Engineer: The target is an ABM domain-containing protein, possibly just one domain of it: MSEKIYCVASFKPKPGKEEAVFKALQGLEPNAHREDACIHYTVTRQIDNPFAQGTSYPIVFHEIWASREEFEAHCQRKEIQDFFAQHVEAPDGDIEDANVCVYTDEPWNFDAPKV

The starting design is a 94-residue minibinder: DFFEYSGEVIRKRVEEIERLIEKAEEAKRRGELSDEEREEAIHVIRRALRLLGKRFGMYRYVFHKLKLYGKAGEFEEKAREIERLEELFREFLR

The two are predicted to dock like this:
């Protein structure tokens, strides 16, 4: 069974930049969906809900990739690199902070050999 | 080409961070840096250095993964530039 990569990228816009940041992130979706290895690639907004027991940055990208290699290839695309350089890394960018977390669905080995 | 693109971004950020540090140092030397202004400068510069470090991490990863050893000079120059900025910032903090 092939490893899938799950990515959760959360974004904190600068004050007053929430809509602009959401639209810019949403603008990344069409080209990502054209990548053969892209299983899921959608930007979302955090909402209040009685079953939510925590809070996150207000905007979260949810991604699923067919392999580790294809996820890394996506990250290296010029459009993706331009986005981060311009909106996150540049001092005048609209994003205050980004937190990119990467997960594997490979089984965790719980059965260590006995010595 | 990710390596060339990312190297150019690193060069740009190094220049920008150096200007931020120099501006803060000049204000400090003139006695024109309030406690609030000092804290803001530290926040901005520390954030910029952290983000540059993350970008260099990706740059280093691709350098080794693709075995770009013909570009080792360029890679090492970027590492040296980042170390120099970190030293400049440490001097500002004193």

Where do they meet?

Analyst: The binder's first two helices face a largely acidic surface that includes target Glu72, Gln81, Asp82 and Glu89 in helices, Ala90 and Pro91 in a loop, and Glu96 and Asp97 in a strand. The structures are models, and every statement about binding is a prediction from them, not a measurement.

Engineer: The first round is Arg47→Glu, in binder helix 2. What happens?

Analyst: Computed binding goes down. Arg47 hydrogen-bonds to the backbone of target Val88, Ile95 and Glu96, whereas the variant has no reliable placement on the target. Glutamate cannot donate to backbone carbonyls, which probably explains the loss.

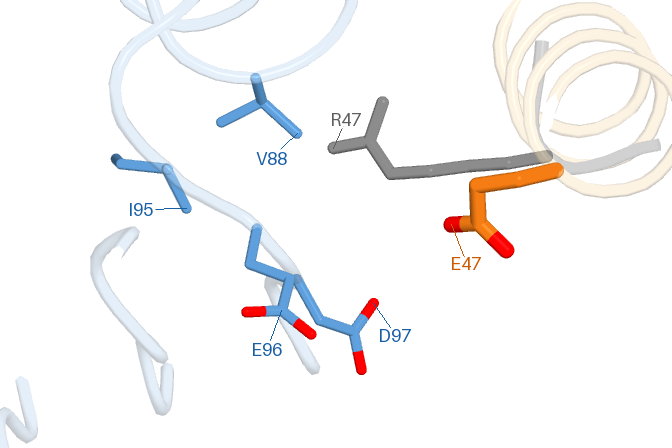
Arg47→Glu, with the old side chain gray, the new one orange, and target Val88, Ile95, Glu96 and Asp97 blue. Each close-up shows one of several predicted models, with close polar atoms joined by dashes; the text counts only contacts that most of the models share.

Engineer: What about Arg55→Ile, further along that helix?

Analyst: It is predicted to be very harmful. Arg55 hydrogen-bonds to target Gln81 and lies against Glu89, forming a salt bridge with it. Isoleucine can supply neither polar interaction, and the model no longer settles on a bound arrangement.

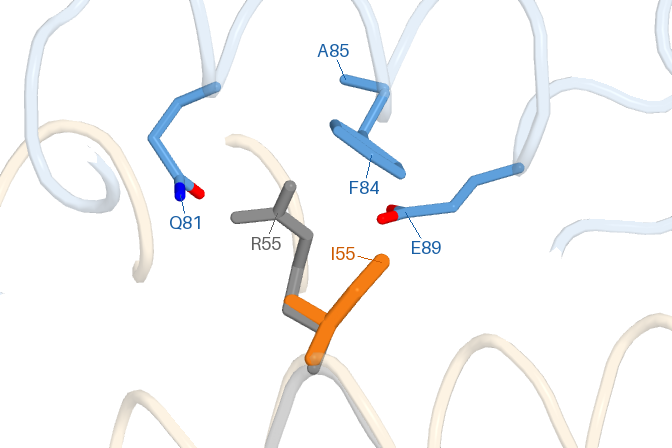
Arg55→Ile, overlaid on the earlier pose, with target Gln81, Phe84, Ala85 and Glu89.

Engineer: And Glu8→Gly, in binder helix 1?

Analyst: Computed binding is essentially unchanged. Neither residue makes a lasting contact with the target, so there seems little to gain or lose. The mutation is not kept.

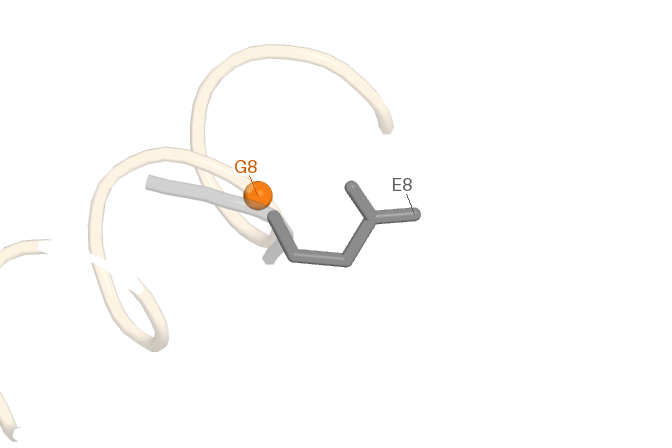
Glu8→Gly, with no target residue close enough to draw.

Engineer: How does Arg55→Tyr fare in helix 2?

Analyst: Computed binding drops sharply, and the binder's placement becomes uncertain. Tyrosine is large and can hydrogen-bond, but cannot replace the salt bridge to target Glu89. Together with isoleucine, it suggests that this position needs arginine's charge and reach.

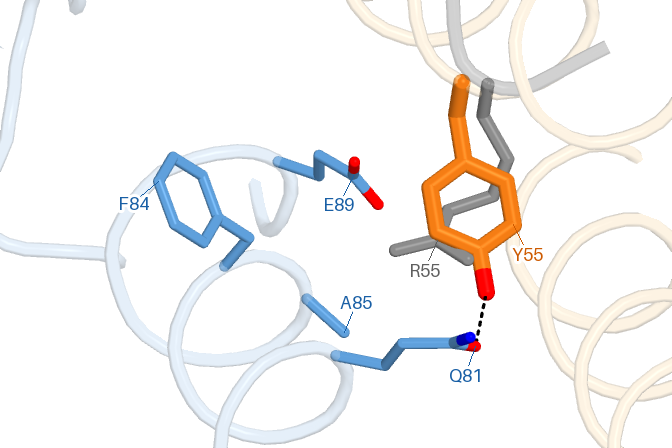
Arg55→Tyr, with target Gln81, Phe84, Ala85 and Glu89.

Engineer: What does Lys78→Ile do, in the binder's third helix?

Analyst: It is predicted to be harmless, but no improvement. Binder position 78 has no stable target contact either way. Binder Arg55 gains a hydrogen bond to the backbone of target Gln81, without evident benefit, and the mutation is left behind.

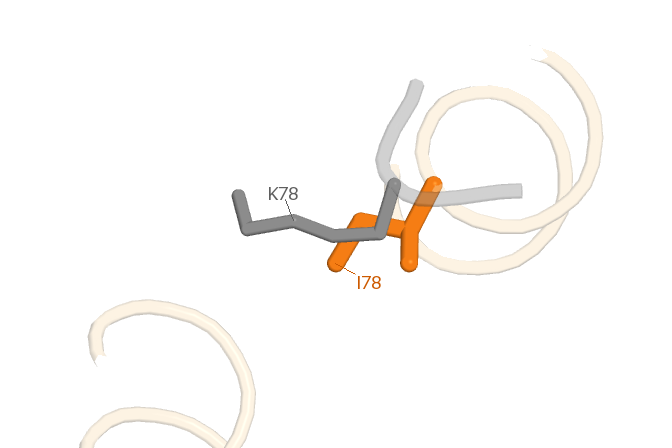
Binder Lys78→Ile, with no target residue near enough to show.

Engineer: Back in helix 2, what comes of Lys65→Asp?

Analyst: Computed binding falls. Lys65 forms salt bridges with target Glu69 and Glu72, while aspartate shares their charge and holds no contact. Binder Arg47 also ends up near the like-charged target Lys14, though the lost bridges seem the simpler explanation.

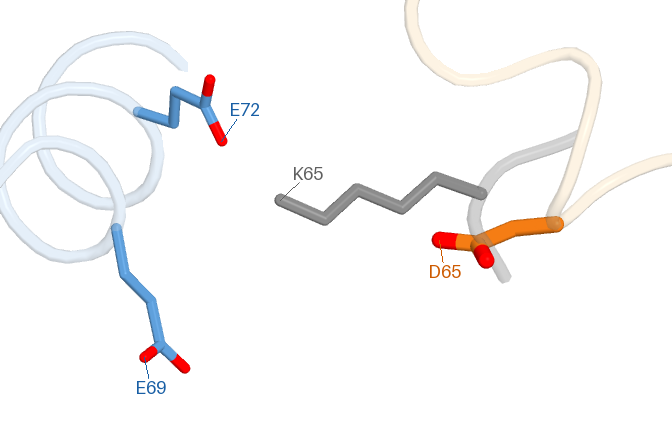
Lys65→Asp, with target Glu69 and Glu72.

Engineer: And Lys65→Ile at the same spot?

Analyst: The predicted harm is large. Isoleucine cannot pair with the two target glutamates, and no dependable bound position emerges. Both replacements point to a need for positive charge, although the contacts do not explain why the neutral one costs more.

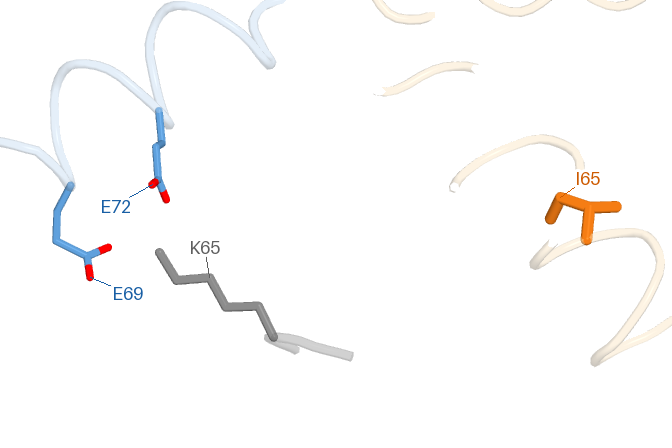
Lys65→Ile, overlaid on the earlier pose, with target Glu69 and Glu72.

Engineer: What follows from Arg13→Glu, in helix 1?

Analyst: Computed binding goes down steeply. Arg13 hydrogen-bonds to the backbone of target Ala85 and rests against Glu89 and Ala90. The variant cannot be placed with confidence, plausibly because it brings a negative charge up to Glu89.

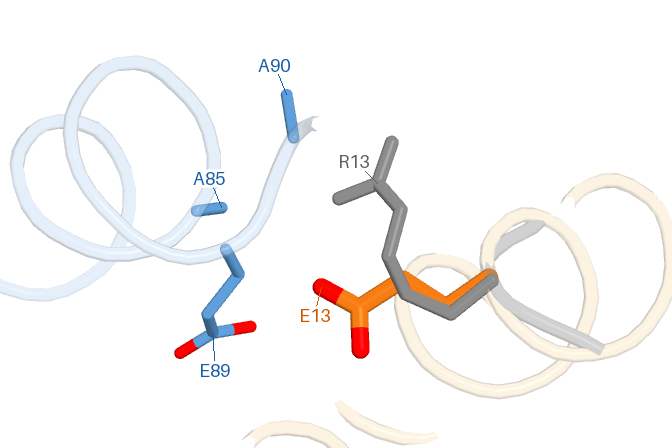
Arg13→Glu, overlaid on the earlier pose, with target Ala85, Glu89 and Ala90.

Engineer: How about Tyr61→Met, in helix 2?

Analyst: It is predicted to be harmful. Tyr61 both leans on target Glu72 and hydrogen-bonds to it, and methionine keeps neither contact. New hydrogen bonds, from binder Tyr5 to the backbone of target Gln81 and Asp82 and from binder His43 to target Glu96, apparently fail to compensate. The starting sequence remains the best design so far.

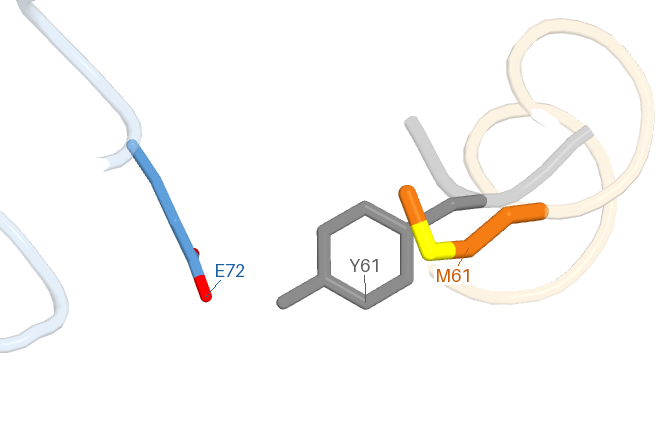
Tyr61→Met, with target Glu72.

Engineer: What does Tyr5→His do, near the start of helix 1?

Analyst: Computed binding goes up. Histidine keeps tyrosine's packing against target Lys78 and its hydrogen bond to Asp82, but gives up the contact with Gln81. Binder Arg55 gains a bond to that glutamine's backbone, though the same bond brings no benefit with Lys78→Ile. The smaller polar ring may simply fit better. His5 is carried forward.

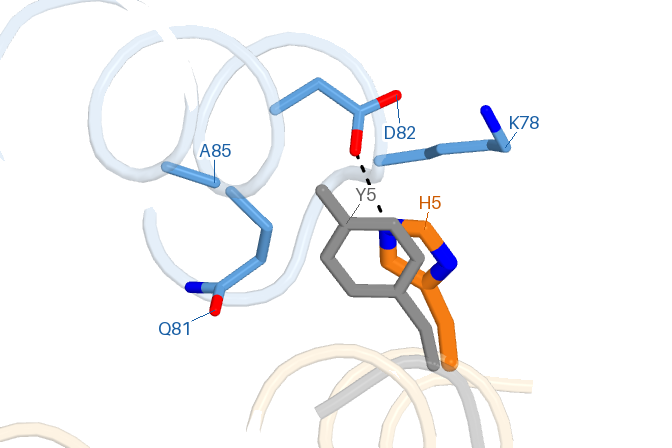
Tyr5→His, with target Lys78, Gln81, Asp82 and Ala85.

Engineer: From that design, what about His5→Phe?

Analyst: That lowers computed binding. Phenylalanine lies against target Gln81, Asp82 and Ala85, but loses the Lys78 contact and cannot hydrogen-bond to Asp82. Elsewhere, binder Arg13 and Arg47 gain polar contacts, while Arg55 loses its new bond and Val62 leaves target Gln76. A ring alone seems insufficient.

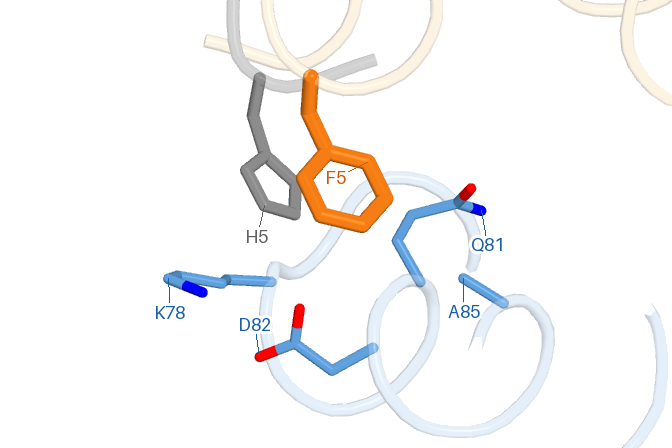
His5→Phe, with target Lys78, Gln81, Asp82 and Ala85.

Engineer: And His5→Ser?

Analyst: This too is predicted to be harmful. Serine is polar but probably too short to reach target Lys78 and Asp82, and it makes no persistent contact. Binder Val9 now touches target Ala85 without making up the difference, so histidine stays.

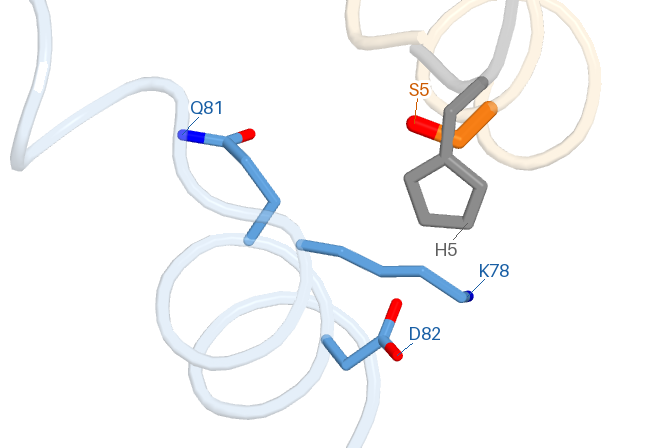
His5→Ser, with target Lys78, Gln81 and Asp82.

Engineer: What happens with Leu51→Asn, in helix 2?

Analyst: The mutation is predicted to be helpful. Leucine only rests against target Val88 and Glu89. Asparagine keeps the Glu89 contact and hydrogen-bonds to the Val88 backbone, likely satisfying a polar group that leucine cannot.

Other contacts shift too: binder Leu20 meets target Pro91, and binder His43 bonds to target Glu96, while binder Arg47 nears target Lys14 and binder Val62 leaves target Gln76. Asn51 joins His5 in the best design so far.

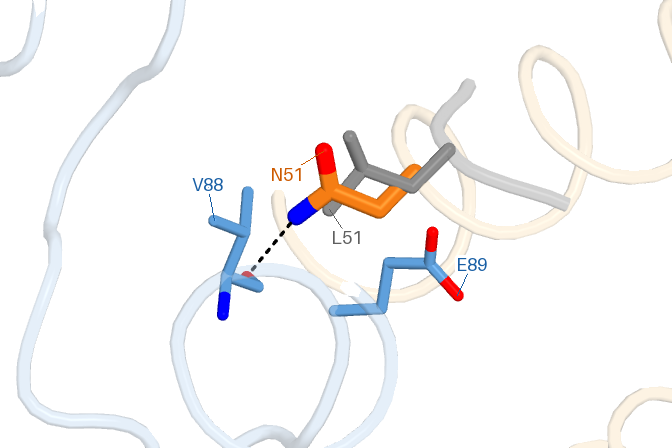
Leu51→Asn, with target Val88 and Glu89.

Engineer: One helical turn away, what does Ala48→Val do?

Analyst: Computed binding rises. Alanine only grazes target Pro91, whereas valine sits against its ring. The added nonpolar contact seems to outweigh binder Arg47's loss of hydrogen bonds to the backbone of target Ile95 and Glu96. Val48 is kept.

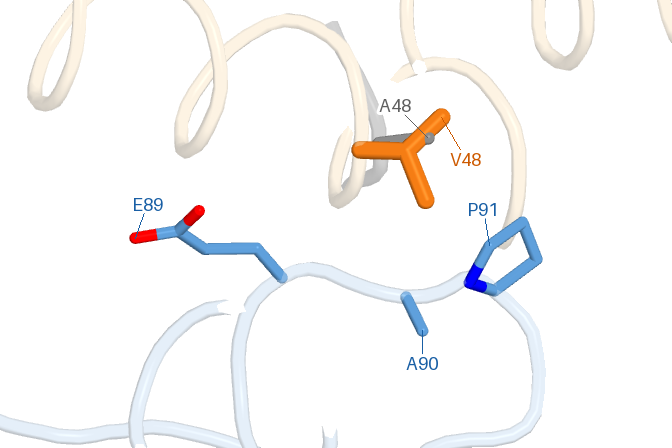
Ala48→Val, with target Glu89, Ala90 and Pro91.

Engineer: How does the round with Tyr61→Asp, in helix 2, turn out?

Analyst: Computed binding goes far down. The hydrogen bond and packing with target Glu72 disappear, and binder Arg47 stops resting on target Glu96. Aspartate loses what methionine loses, and presumably adds repulsion from Glu72.

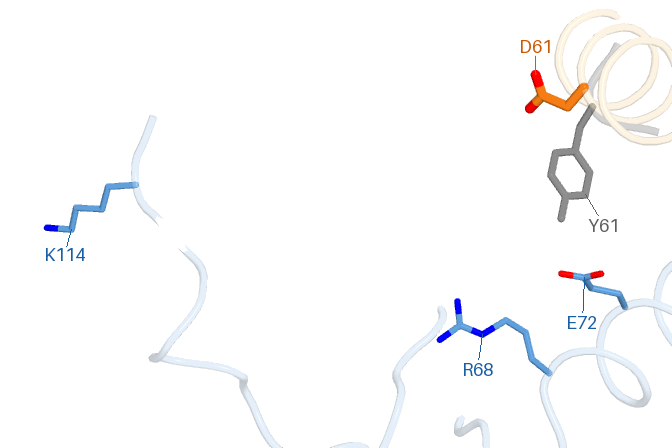
Tyr61→Asp, with target Arg68, Glu72 and Lys114.

Engineer: And Arg13→Asn, in helix 1?

Analyst: Computed binding holds about level. Asparagine trades arginine's contacts with target Ala85, Ala90 and Pro91 for a hydrogen bond to Glu89. Binder Val9 reaches target Ala85, and binder Arg47 swaps its bonds to the backbone of target Val88 and Ala90 for a salt bridge with Glu96. Position 13 thus appears to accept a neutral polar residue, at least in this design. With no gain, Arg13 stays.

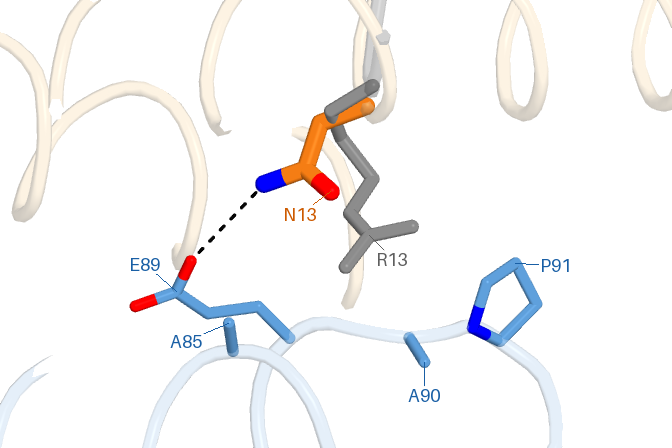
Arg13→Asn, with target Ala85, Glu89, Ala90 and Pro91.

Engineer: What about Glu16→Ile, in the same helix?

Analyst: It is predicted to be harmful. Both residues touch target Pro91, but with isoleucine, binder Arg13 loses its own contact with that proline and binder Arg47 loses its bond to the target's Ala90 backbone. The branched side chain may disturb the fit around the loop. Glu16 is retained.

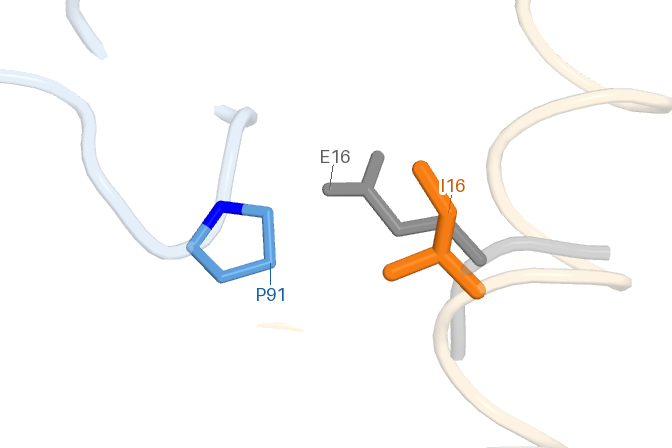
Glu16→Ile, with target Pro91.

Engineer: Which design is best overall?

Analyst: The one carrying Tyr5→His, Leu51→Asn and Ala48→Val. Its computed binding is far above the starting design's, and its interface is modeled with confidence.

Its sequence is: DFFEHSGEVIRKRVEEIERLIEKAEEAKRRGELSDEEREEAIHVIRRVLRNLGKRFGMYRYVFHKLKLYGKAGEFEEKAREIERLEELFREFLR

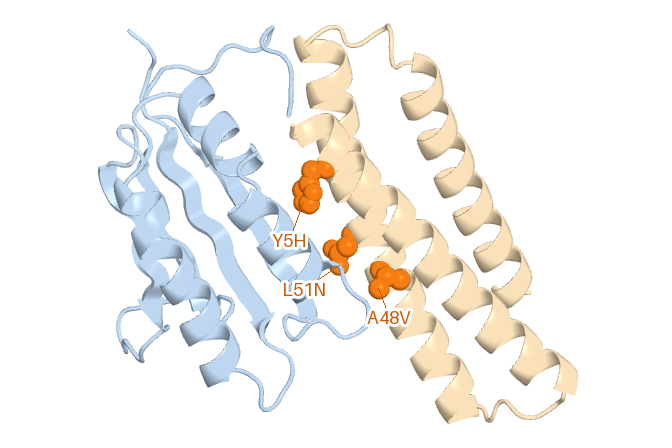
The final complex, with the target pale blue, the binder pale orange, and the side chains changed by Tyr5→His, Ala48→Val and Leu51→Asn as orange spheres.

Engineer: So what does this target want from a binder?

Analyst: The predictions favor positive charges and hydrogen-bond donors facing its acidic side chains and exposed backbone. Binder helix 2 carries much of this: Arg47 bonds to the backbone around the target's Pro91 loop, Arg55 engages target Gln81 and Glu89, and Tyr61 and Lys65 share target Glu72. Binder Arg50 also pairs with target Asp97, though no round tests it.

They also favor a compact polar ring at binder position 5 for target Asp82, an amide at 51 for the target's Val88 backbone, and a modest hydrophobic side chain at 48 for target Pro91. Binder position 13 takes arginine or asparagine, and 16 does better with glutamate than isoleucine.

On the binder, the predictions argue against acidic residues at 13, 47, 61 and 65, against giving up the positive charge at 55 or 65, and against side chains at 5 or 61 that cannot hydrogen-bond to their acidic partners.